# Reading a minibinder's interface with Baseplate assembly protein J

The target is the bacterial Baseplate assembly protein J.

Target sequence: MRDARAISPSPANVTVSILSTEGDGTATEALLNTVRAVLNAEDTRPVADRLTVQSARIVTWRLNAKLYFYPGPESEPILAAAESSFRKWLAEQGLIGQDVALSAIAAALHVHGVQRVEIIEPTQNMAISDIQAARCESFTISEGGRNE

Starting minibinder: SPLARGLREVQRMLKIILNAGPRAKQLYLESSRMFAGLSKAAKEPAQSLLYLAASRILHVKYEQARAREKARKAKKGGHHQ

Backbone model:
């Protein structure tokens, strides 16, 4: 499990989207059938007239960012701290319906010692619908330079 | 099997809750919170997911019941002097 979300697009309809912890987050048919069996058991009032159980649709992205540091003796510890902060943010990000916002990425990278963050990719915010989840497939975080 | 037993127990609980009918607003909310807690406590990923899915569904049922209650109150309030 990574996430599950239920929406009612109309009064008679409920859609359940499932985000797996395995692979790219796509729920397998076996997993979906397990959820369907729980929700559509015989002798149980239906959840809705029409119940849809589906995998969350995965939208992939990657990060390419450069960090500019204040003057100081060592940039390597600051770069490592920024990467650690970003990895922590990633671990909590990417639930169903969560946008990928440039400001959130910048905030995660803007640790102590960082003067500014330049995000080369992505170039704009990613809007993520109630049936989608974003997945960061790779990232590159590098030193852009120092202000002397 | 332990997973099959867990599946049947979730189904049994949902049967009771869903069969309470469309006006069981508070039951849906409390049951949604119960399943969210069970999801966090579950050790097996598949079981955790089942609990979370049940929680999310019951929250939708709660919102639908809440909306129906609001509509009934607004209609009734329109007749008050």
């Amino acid at each position: 499990m990574r996430d599950a979300r239920a929406i009612s697009p109309s009064p008679a309809n409920v859609t359940v989207s499932i985000l797996s912890t395995e692979g790219d987050g796509t729920a397998t048919e076996a997993l979906l059938n397990t959820v369907r069996a729980v929700l559509n058991a015989e002798d149980t009032r239906p959840v809705a007239d029409r119940l849809t159980v589906q995998s969350a649709r995965i939208v992939t992205w990657r990060l390419n960012a450069k960090l500019y540091f204040y003057p100081g003796p060592e940039s390597e510890p600051i770069l490592a701290a920024a990467e650690s902060s970003f990895r922590k943010w990633l671990a909590e990000q990417g639930l169903i319906g969560q946008d990928v916002a440039l400001s959130a990425i910048a905030a995660a990278l803007h640790v102590h010692g960082v003067q500014r963050v330049e995000i080369i990719e992505p170039t704009q915010n990613m809007a993520i619908s109630d049936i989608q989840a974003a997945r960061c497939e790779s990232f590159t975080i590098s030193e852009g330079g120092r202000n002397e | 099997s332990p997973l099959a037993r867990g599946l049947r127990e979730v189904q049994r609980m949902l049967k009771i809750i869903l069969n309470a009918g469309p006006r069981a607003k508070q039951l849906y909310l409390e049951s949604s919170r119960m399943f969210a807690g069970l999801s966090k406590a579950a050790k097996e990923p598949a079981q955790s997911l089942l609990y979370l899915a049940a929680s999310r569904i019951l929250h939708v049922k709660y919102e639908q019941a809440r909306a129906r209650e609001k509509a009934r109150k607004a209609k009734k309030g329109g007749h008050h002097q």

Every structure and binding outcome described here comes from computation, and none has been measured.

## L52V

What happens when L52, in the binder's third helix, becomes valine?

Prediction: Computed binding goes down sharply. The leucine rests against target M1, D3 and A4, whereas the variant cannot be placed on the target with confidence. Valine is shorter and branches next to the backbone, so it may lack the reach and suit the helix less well. The starting design remains the running best.

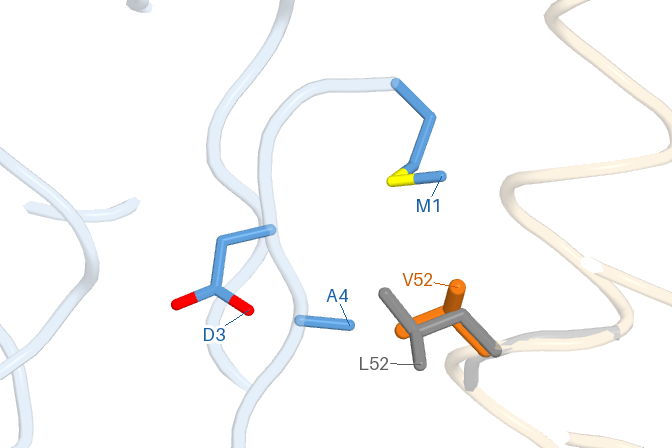
L52V, laid onto the earlier design's pose beside target M1, D3 and A4, with the old side chain gray, the new one orange and target residues blue. These views use one predicted model apiece and draw its polar contacts as dashes; the discussion ignores those that don't recur across predictions.

## L7I and I57F

How does the binder fare with L7I in helix 1 and I57F in helix 3?

Prediction: Predicted binding is much stronger, and both edits enter the running best. Binder I7 keeps the contact with target V38 and adds T34. Binder I57 lay against target V16, L39 and V47, while F57 meets V14, L39 and L51, so the ring plausibly fills this hydrophobic patch more fully. Binder L14 also gains target V38 and L39, although binder N19 loses its hydrogen bonds to the target backbone. Neither edit can take the credit alone.

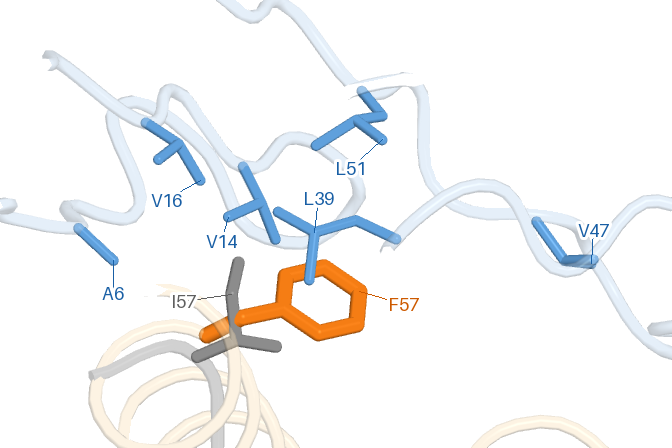
I57F among target A6, V14, V16, L39, V47 and L51.

## F57Y

Does a hydroxyl on that ring, from F57Y, make a difference?

Prediction: Predicted binding is essentially unchanged. Tyrosine touches target V14, L39 and L51, just as phenylalanine does. The shared ring seems to be what counts, with the hydroxyl tolerated but adding no evident benefit. The running best keeps F57.

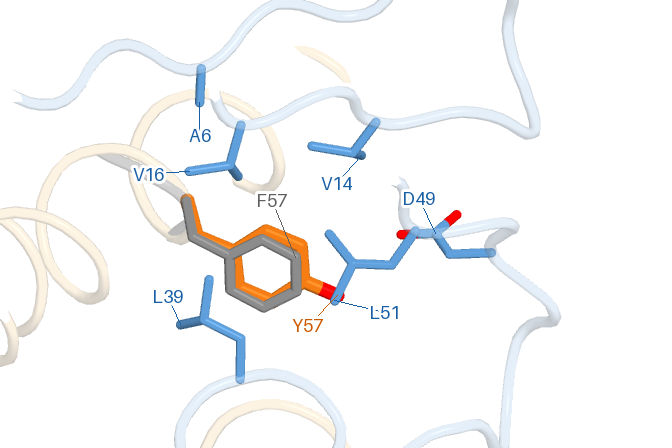
F57Y with target A6, V14, V16, L39, D49 and L51.

## A46D

What does a negative charge early in helix 3, from A46D, do?

Prediction: Computed binding goes up, and this variant becomes the running best. The alanine has no steady partner, and the aspartate only grazes target T21 and L31. Elsewhere, binder R56 settles against target A4, while binder Q11 lets go of target A37. These contacts do not clearly explain the gain. Aspartate often stabilizes the beginning of a helix, which is one possible reason.

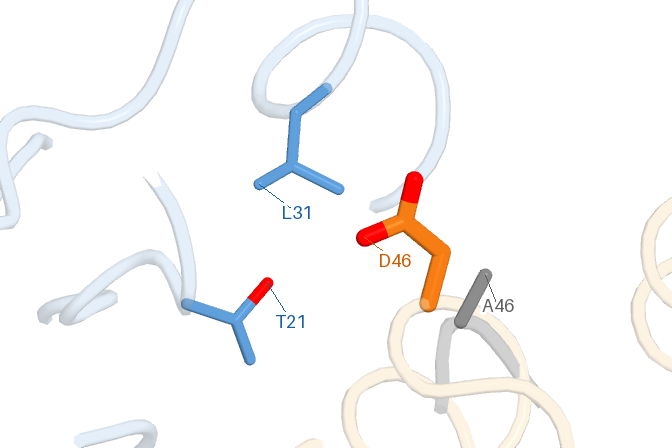
A46D near target T21 and L31.

## A53Y

Suppose A53 in helix 3 becomes tyrosine. What follows?

Prediction: The variant is expected to be a far weaker binder than the running best. The alanine sits just within reach of target A4, I18, V35 and L39, and with tyrosine no reliable bound arrangement emerges. Light contact with several neighbors can mean that a side chain is closely enclosed, so there is probably little room for a ring.

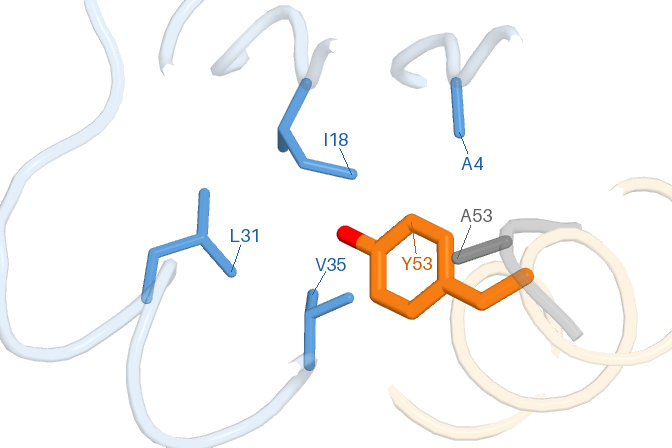
A53Y with target A4, I18, L31 and V35.

## L52A

What comes of trimming binder L52 to alanine?

Prediction: Predicted binding is greatly reduced. Leucine leans on target D3 and A4, but alanine makes no lasting contact, and binder R56 also comes away from target A4. Together with the valine result, this suggests that position 52 needs enough length to reach the target's strand.

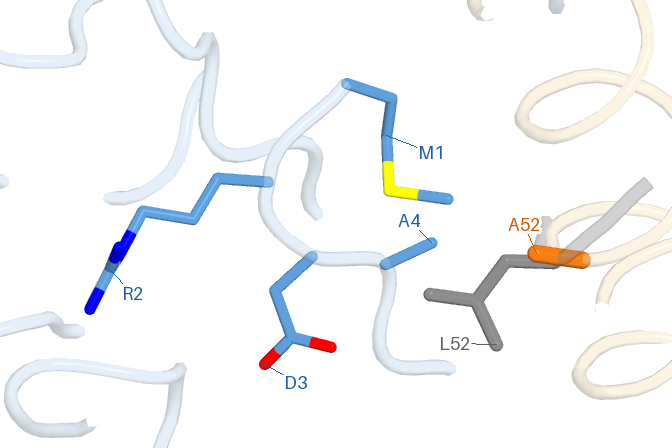
L52A beside target M1, R2, D3 and A4.

## L52E

How does glutamate fare at the same position, in L52E?

Prediction: This variant is inferior to the running best by the score. Glutamate still reaches target A4, but it replaces leucine's packing against target D3 with a negative charge close to that aspartate. Repulsion is a likely cost, and binder R56 again loses target A4.

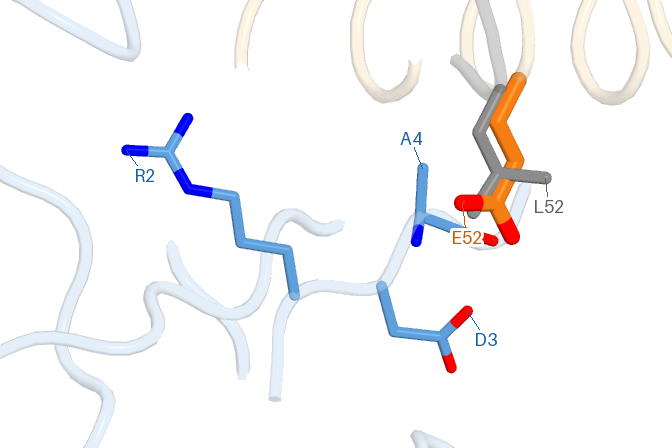
L52E beside target R2, D3 and A4.

## L52K

And what about the opposite charge, L52K?

Prediction: Computed binding goes down. Lysine forms a salt bridge with target D3 but gives up leucine's packing on D3 and A4. Binder L49 also loses target I18, and binder R56 loses its packing on target A4 and R5. A charge pair, which must compete with water, apparently does not make up for the close fit lost along the helix.

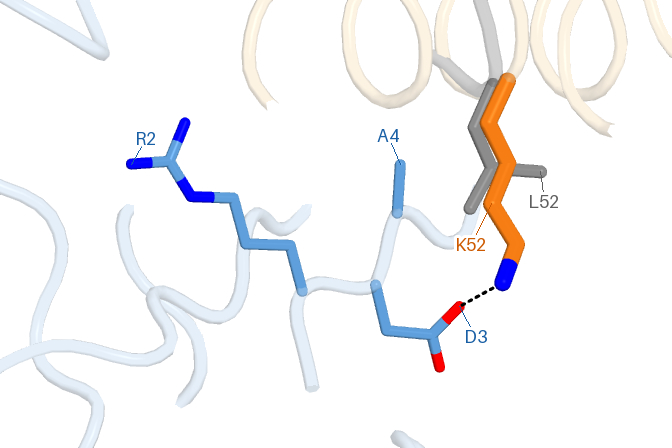
L52K beside target R2, D3 and A4.

## A53T

Where does A53T, in helix 3, leave the design?

Prediction: Predicted binding is weaker. Threonine presses on target L39, which alanine only brushes. Around it, binder L50 loses target V35, and binder R56 trades packing on target A4 and R5 for a salt bridge with D3. Even modest extra bulk seems to disturb the neighbors, and threonine's polarity and lower preference for helices may add to the cost.

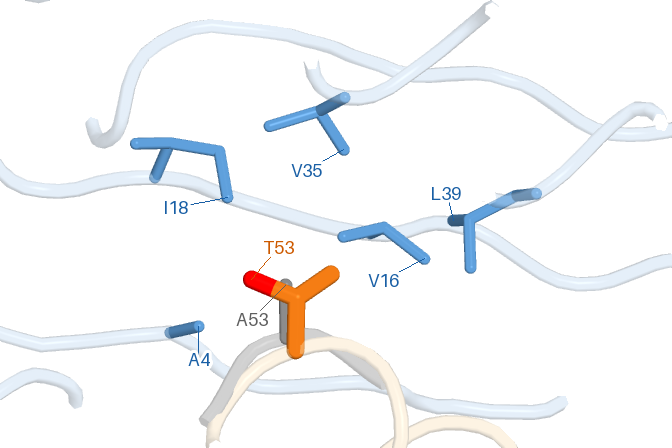
A53T among target A4, V16, I18, V35 and L39.

## L52Y

What is the effect of an aromatic ring at binder position 52, from L52Y?

Prediction: Computed binding falls steeply. Tyrosine keeps leucine's contact with target A4 but loses D3. The salt bridge from binder K15 to target D43 disappears, as does the packing of binder L49 on target I18 and binder R56 on target A4. Reach alone is evidently not enough, and the rigid ring may be the wrong shape for this spot.

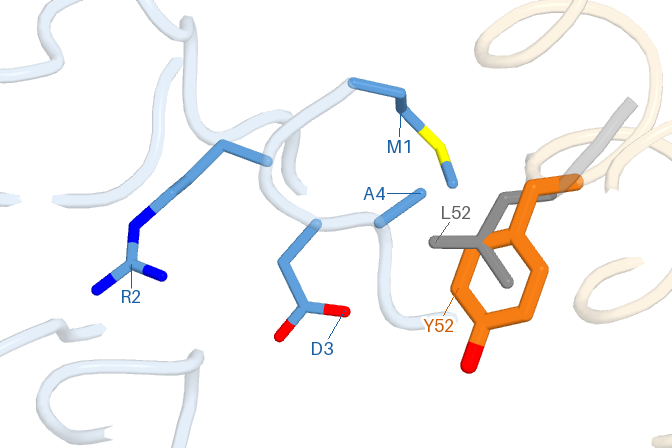
L52Y beside target M1, R2, D3 and A4.

## R56I

What if R56, one turn further along helix 3, becomes isoleucine?

Prediction: The variant is far inferior by the score. Arginine lies against target A4 and R5 and hydrogen bonds to the backbone of A4. Isoleucine touches both residues and adds target A6, but its side chain cannot make that bond. Binder L49 and L50 also lose target I18 and V35, respectively. The exposed backbone of this strand probably favors a hydrogen bond donor over more hydrocarbon.

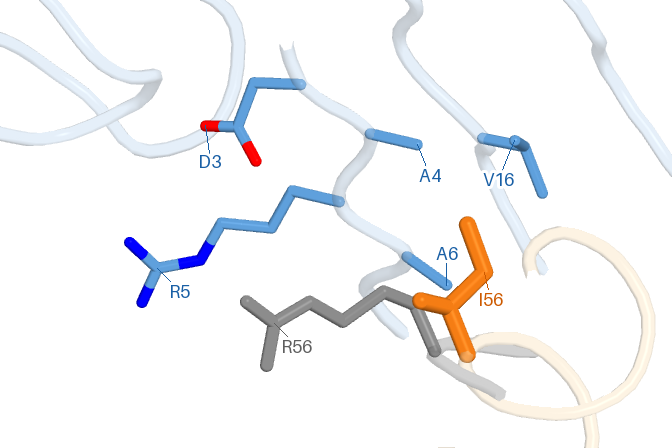
R56I with target D3, A4, R5, A6 and V16.

## D46P

How does D46P, near the start of helix 3, compare with the running best?

Prediction: Predicted binding is reduced. Aspartate's faint contacts with target T21 and L31 give way to no steady contact at all. Binder S48 gains target M1, while binder R56 loses its packing on target A4. With so little direct contact at stake, the cause is uncertain, though a second proline directly after binder P45 may alter how the helix begins.

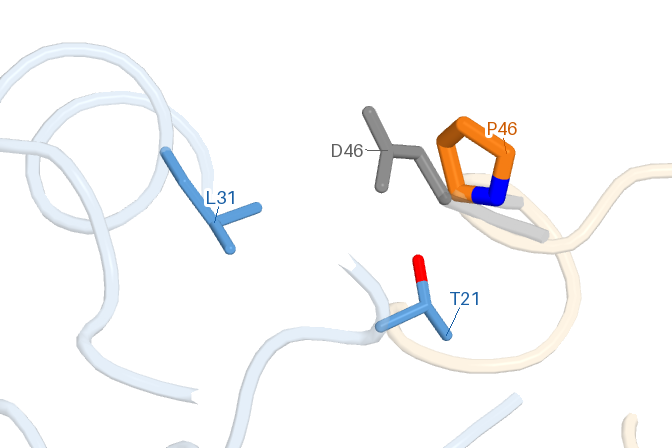
D46P near target T21 and L31.

## L14G and A53Y

What results when L14G in helix 1 accompanies A53Y in helix 3?

Prediction: A much weaker binder is expected. Tyrosine now sits firmly on target I18, V35 and L39, which alanine only skims, but the binder shifts on the target. Glycine loses leucine's hold on target V38 and L39 and merely grazes D43 and T44. Binder I7, L49 and L50 lose packing too. Removing bulk at one position does not offset adding it at the other, and either edit could contribute to the drop.

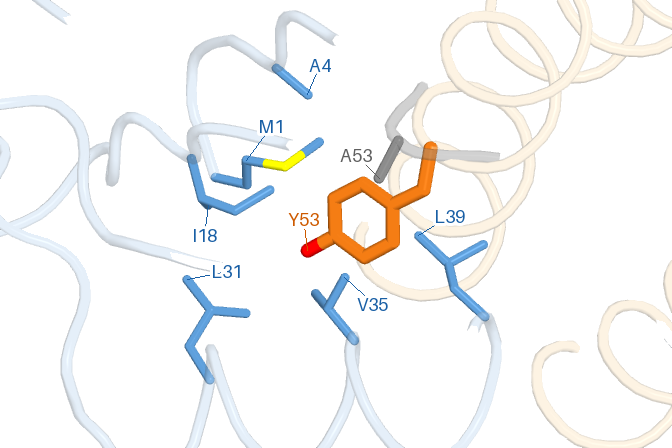
A53Y among target M1, A4, I18, L31, V35 and L39.

## L14R and L50A

What do two leucine replacements, L14R in helix 1 and L50A in helix 3, do together?

Prediction: Computed binding goes down by a wide margin. Binder R14 exchanges packing on target V38 and L39 for a hydrogen bond to the L39 backbone and a salt bridge with D43, while binder K15 loses its own bridge to that aspartate. Binder A50 keeps target V38 but no longer reaches V35. Both edits take hydrophobic cover off the target's helix, a likely cause, though their shares cannot be separated.

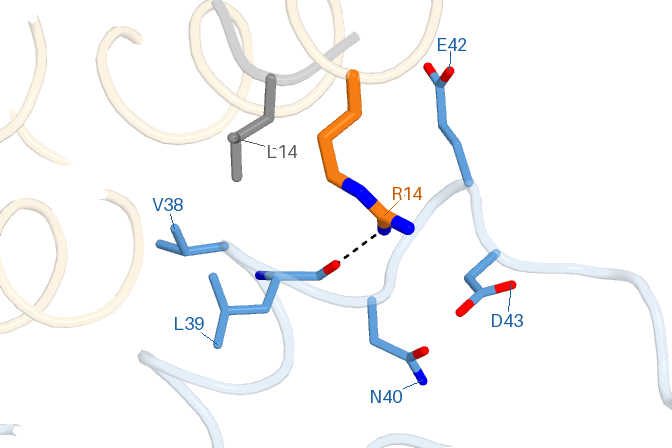
L14R with target V38, L39, N40, E42 and D43.

## N19R

How does the design respond to N19R, at the end of helix 1?

Prediction: Predicted binding stays about level, so the running best retains N19. Asparagine makes only glancing contact with target T44, and arginine does the same with target D43, forming no salt bridge. An opposite charge nearby appears to count for little when the side chain stays on the fringe of the interface.

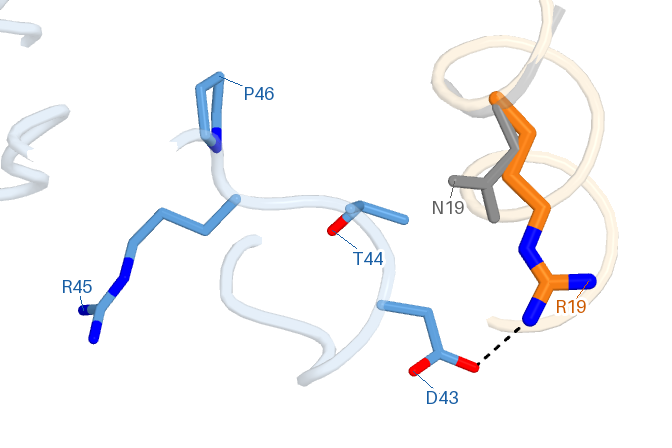
N19R near target D43, T44, R45 and P46.

## Q11M and A54K

What should we expect from Q11M in helix 1 combined with A54K in helix 3?

Prediction: Predicted binding is far weaker. In the running best, binder Q11 rests on target V38 and binder A54 just reaches target L39. The variant has no trustworthy placement, so its contacts cannot be read. A long, charged lysine beside the hydrophobic target L39 is a plausible problem, but neither edit is tested alone.

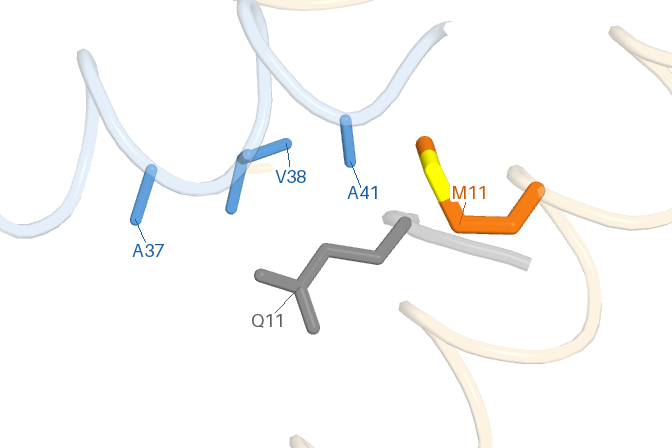
Q11M with target A37, V38 and A41.

## Q11G and L52F

How does the pairing of Q11G in helix 1 and L52F in helix 3 turn out?

Prediction: By the score, it is greatly inferior to the running best. Glycine keeps only a trace of glutamine's contact with target V38, and phenylalanine meets target M1 and A4 in place of D3 and A4. Binder L49 moves from target I18 to M1, and binder L50 loses target V35. The result echoes L52Y, although glycine may also loosen helix 1, so the ring cannot take all the blame.

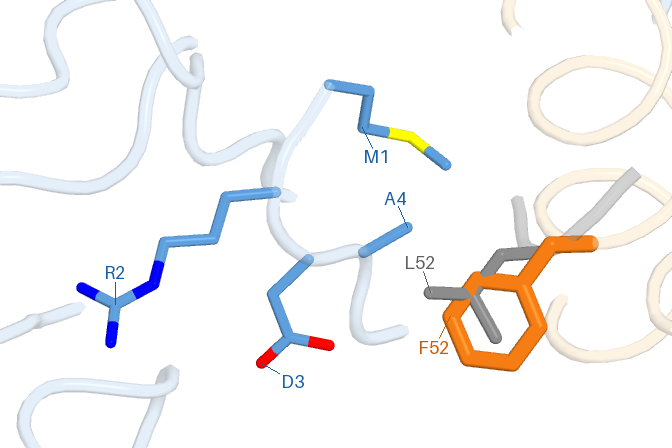
L52F beside target M1, R2, D3 and A4.

## P45E

What happens when P45, at the start of helix 3, becomes glutamate?

Prediction: Predicted binding is improved, and P45E joins the running best. Proline simply rests on target T21. Glutamate keeps that contact and adds hydrogen bonds to the side chains of target S20 and T21 and to the T21 backbone. These bonds seem to outweigh the like charge of nearby target E22. Binder L18, A53 and R56 also gain packing on target P46, I18 and A6, respectively.

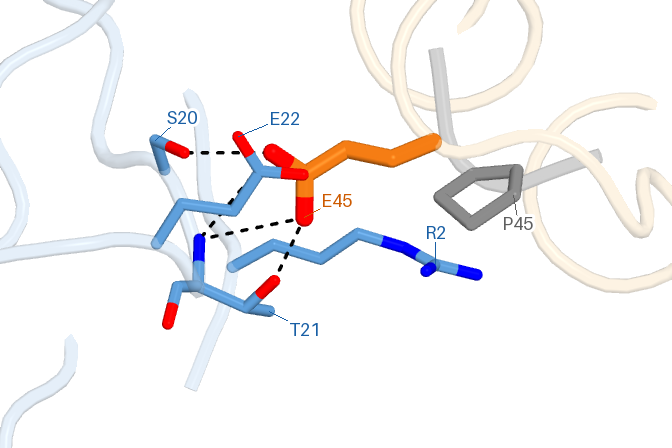
P45E with target R2, S20, T21 and E22.

## V10F and D46L

What do V10F in helix 1 and D46L in helix 3 do to the running best?

Prediction: Computed binding goes down, and neither edit is kept. Binder F10 touches target V38 as valine does, but neighboring binder I7 loses target T34 and V38, perhaps crowded out by the ring. Binder D46 now rests on target L31 in the running best, whereas leucine only brushes L31 and T34. New contacts further along helix 1 apparently do not compensate, and either edit could be responsible.

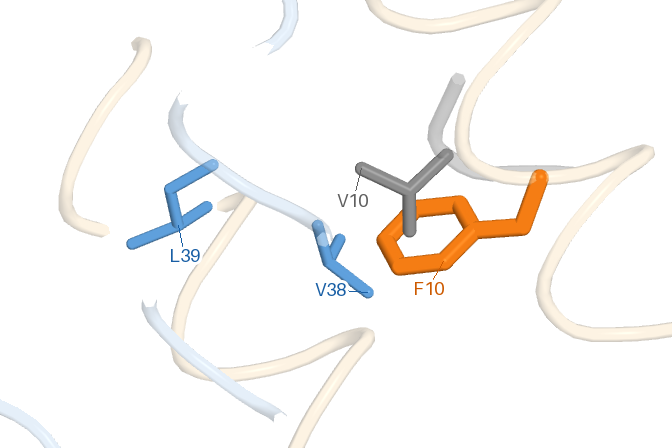
V10F beside target V38 and L39.

## The overall best design

The best design carries L7I, P45E, A46D and I57F. Its predicted binding is much stronger than that of the starting design, and its interface is modelled with confidence.

Final sequence: SPLARGIREVQRMLKIILNAGPRAKQLYLESSRMFAGLSKAAKEEDQSLLYLAASRFLHVKYEQARAREKARKAKKGGHHQ

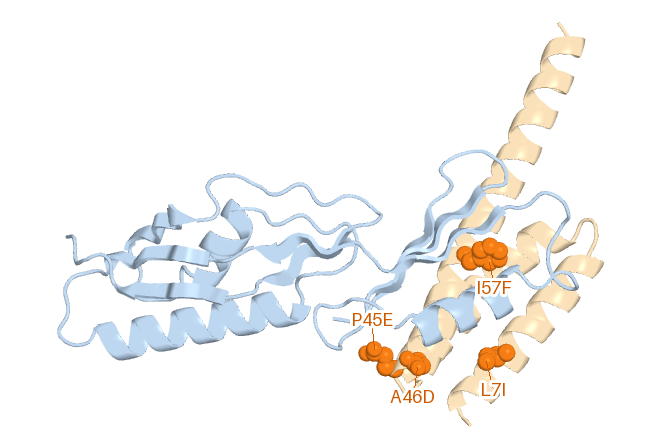
The whole final complex, with the target pale blue, the binder pale orange and the side chains that differ from the start shown as orange spheres.

## What this target wants from a binder

The predictions favor a closely fitted hydrophobic face on helix 3. An aromatic ring at binder position 57, phenylalanine or tyrosine, suits the patch around target V14, L39 and L51. Binder L49 and L50 cover target I18, L31, V35 and V38. Position 52 does best with leucine against target D3 and A4, and position 53 with a small alanine. From helix 1, binder I7, V10 and L14 add cover over target T34, V38 and L39.

Around this core, the predictions favor polar side chains. Binder E45 hydrogen bonds to target S20 and T21, aspartate is preferred at binder position 46, and arginine suits position 56 beside the target's strand, although its backbone hydrogen bond is absent from the final model. That model also has salt bridges from binder K15 and K61 to target D43 and D49, and hydrogen bonds from binder S48 and Q64 to target R2 and S8, none tested by a direct edit.

The predictions disfavor shorter, charged or aromatic replacements for binder L52, added bulk at position 53, proline at 46 and isoleucine at 56. Paired edits also caution against giving up binder L14 or L50. Against this target, a new contact seldom helps computed binding when it costs the neighboring side chains their fit.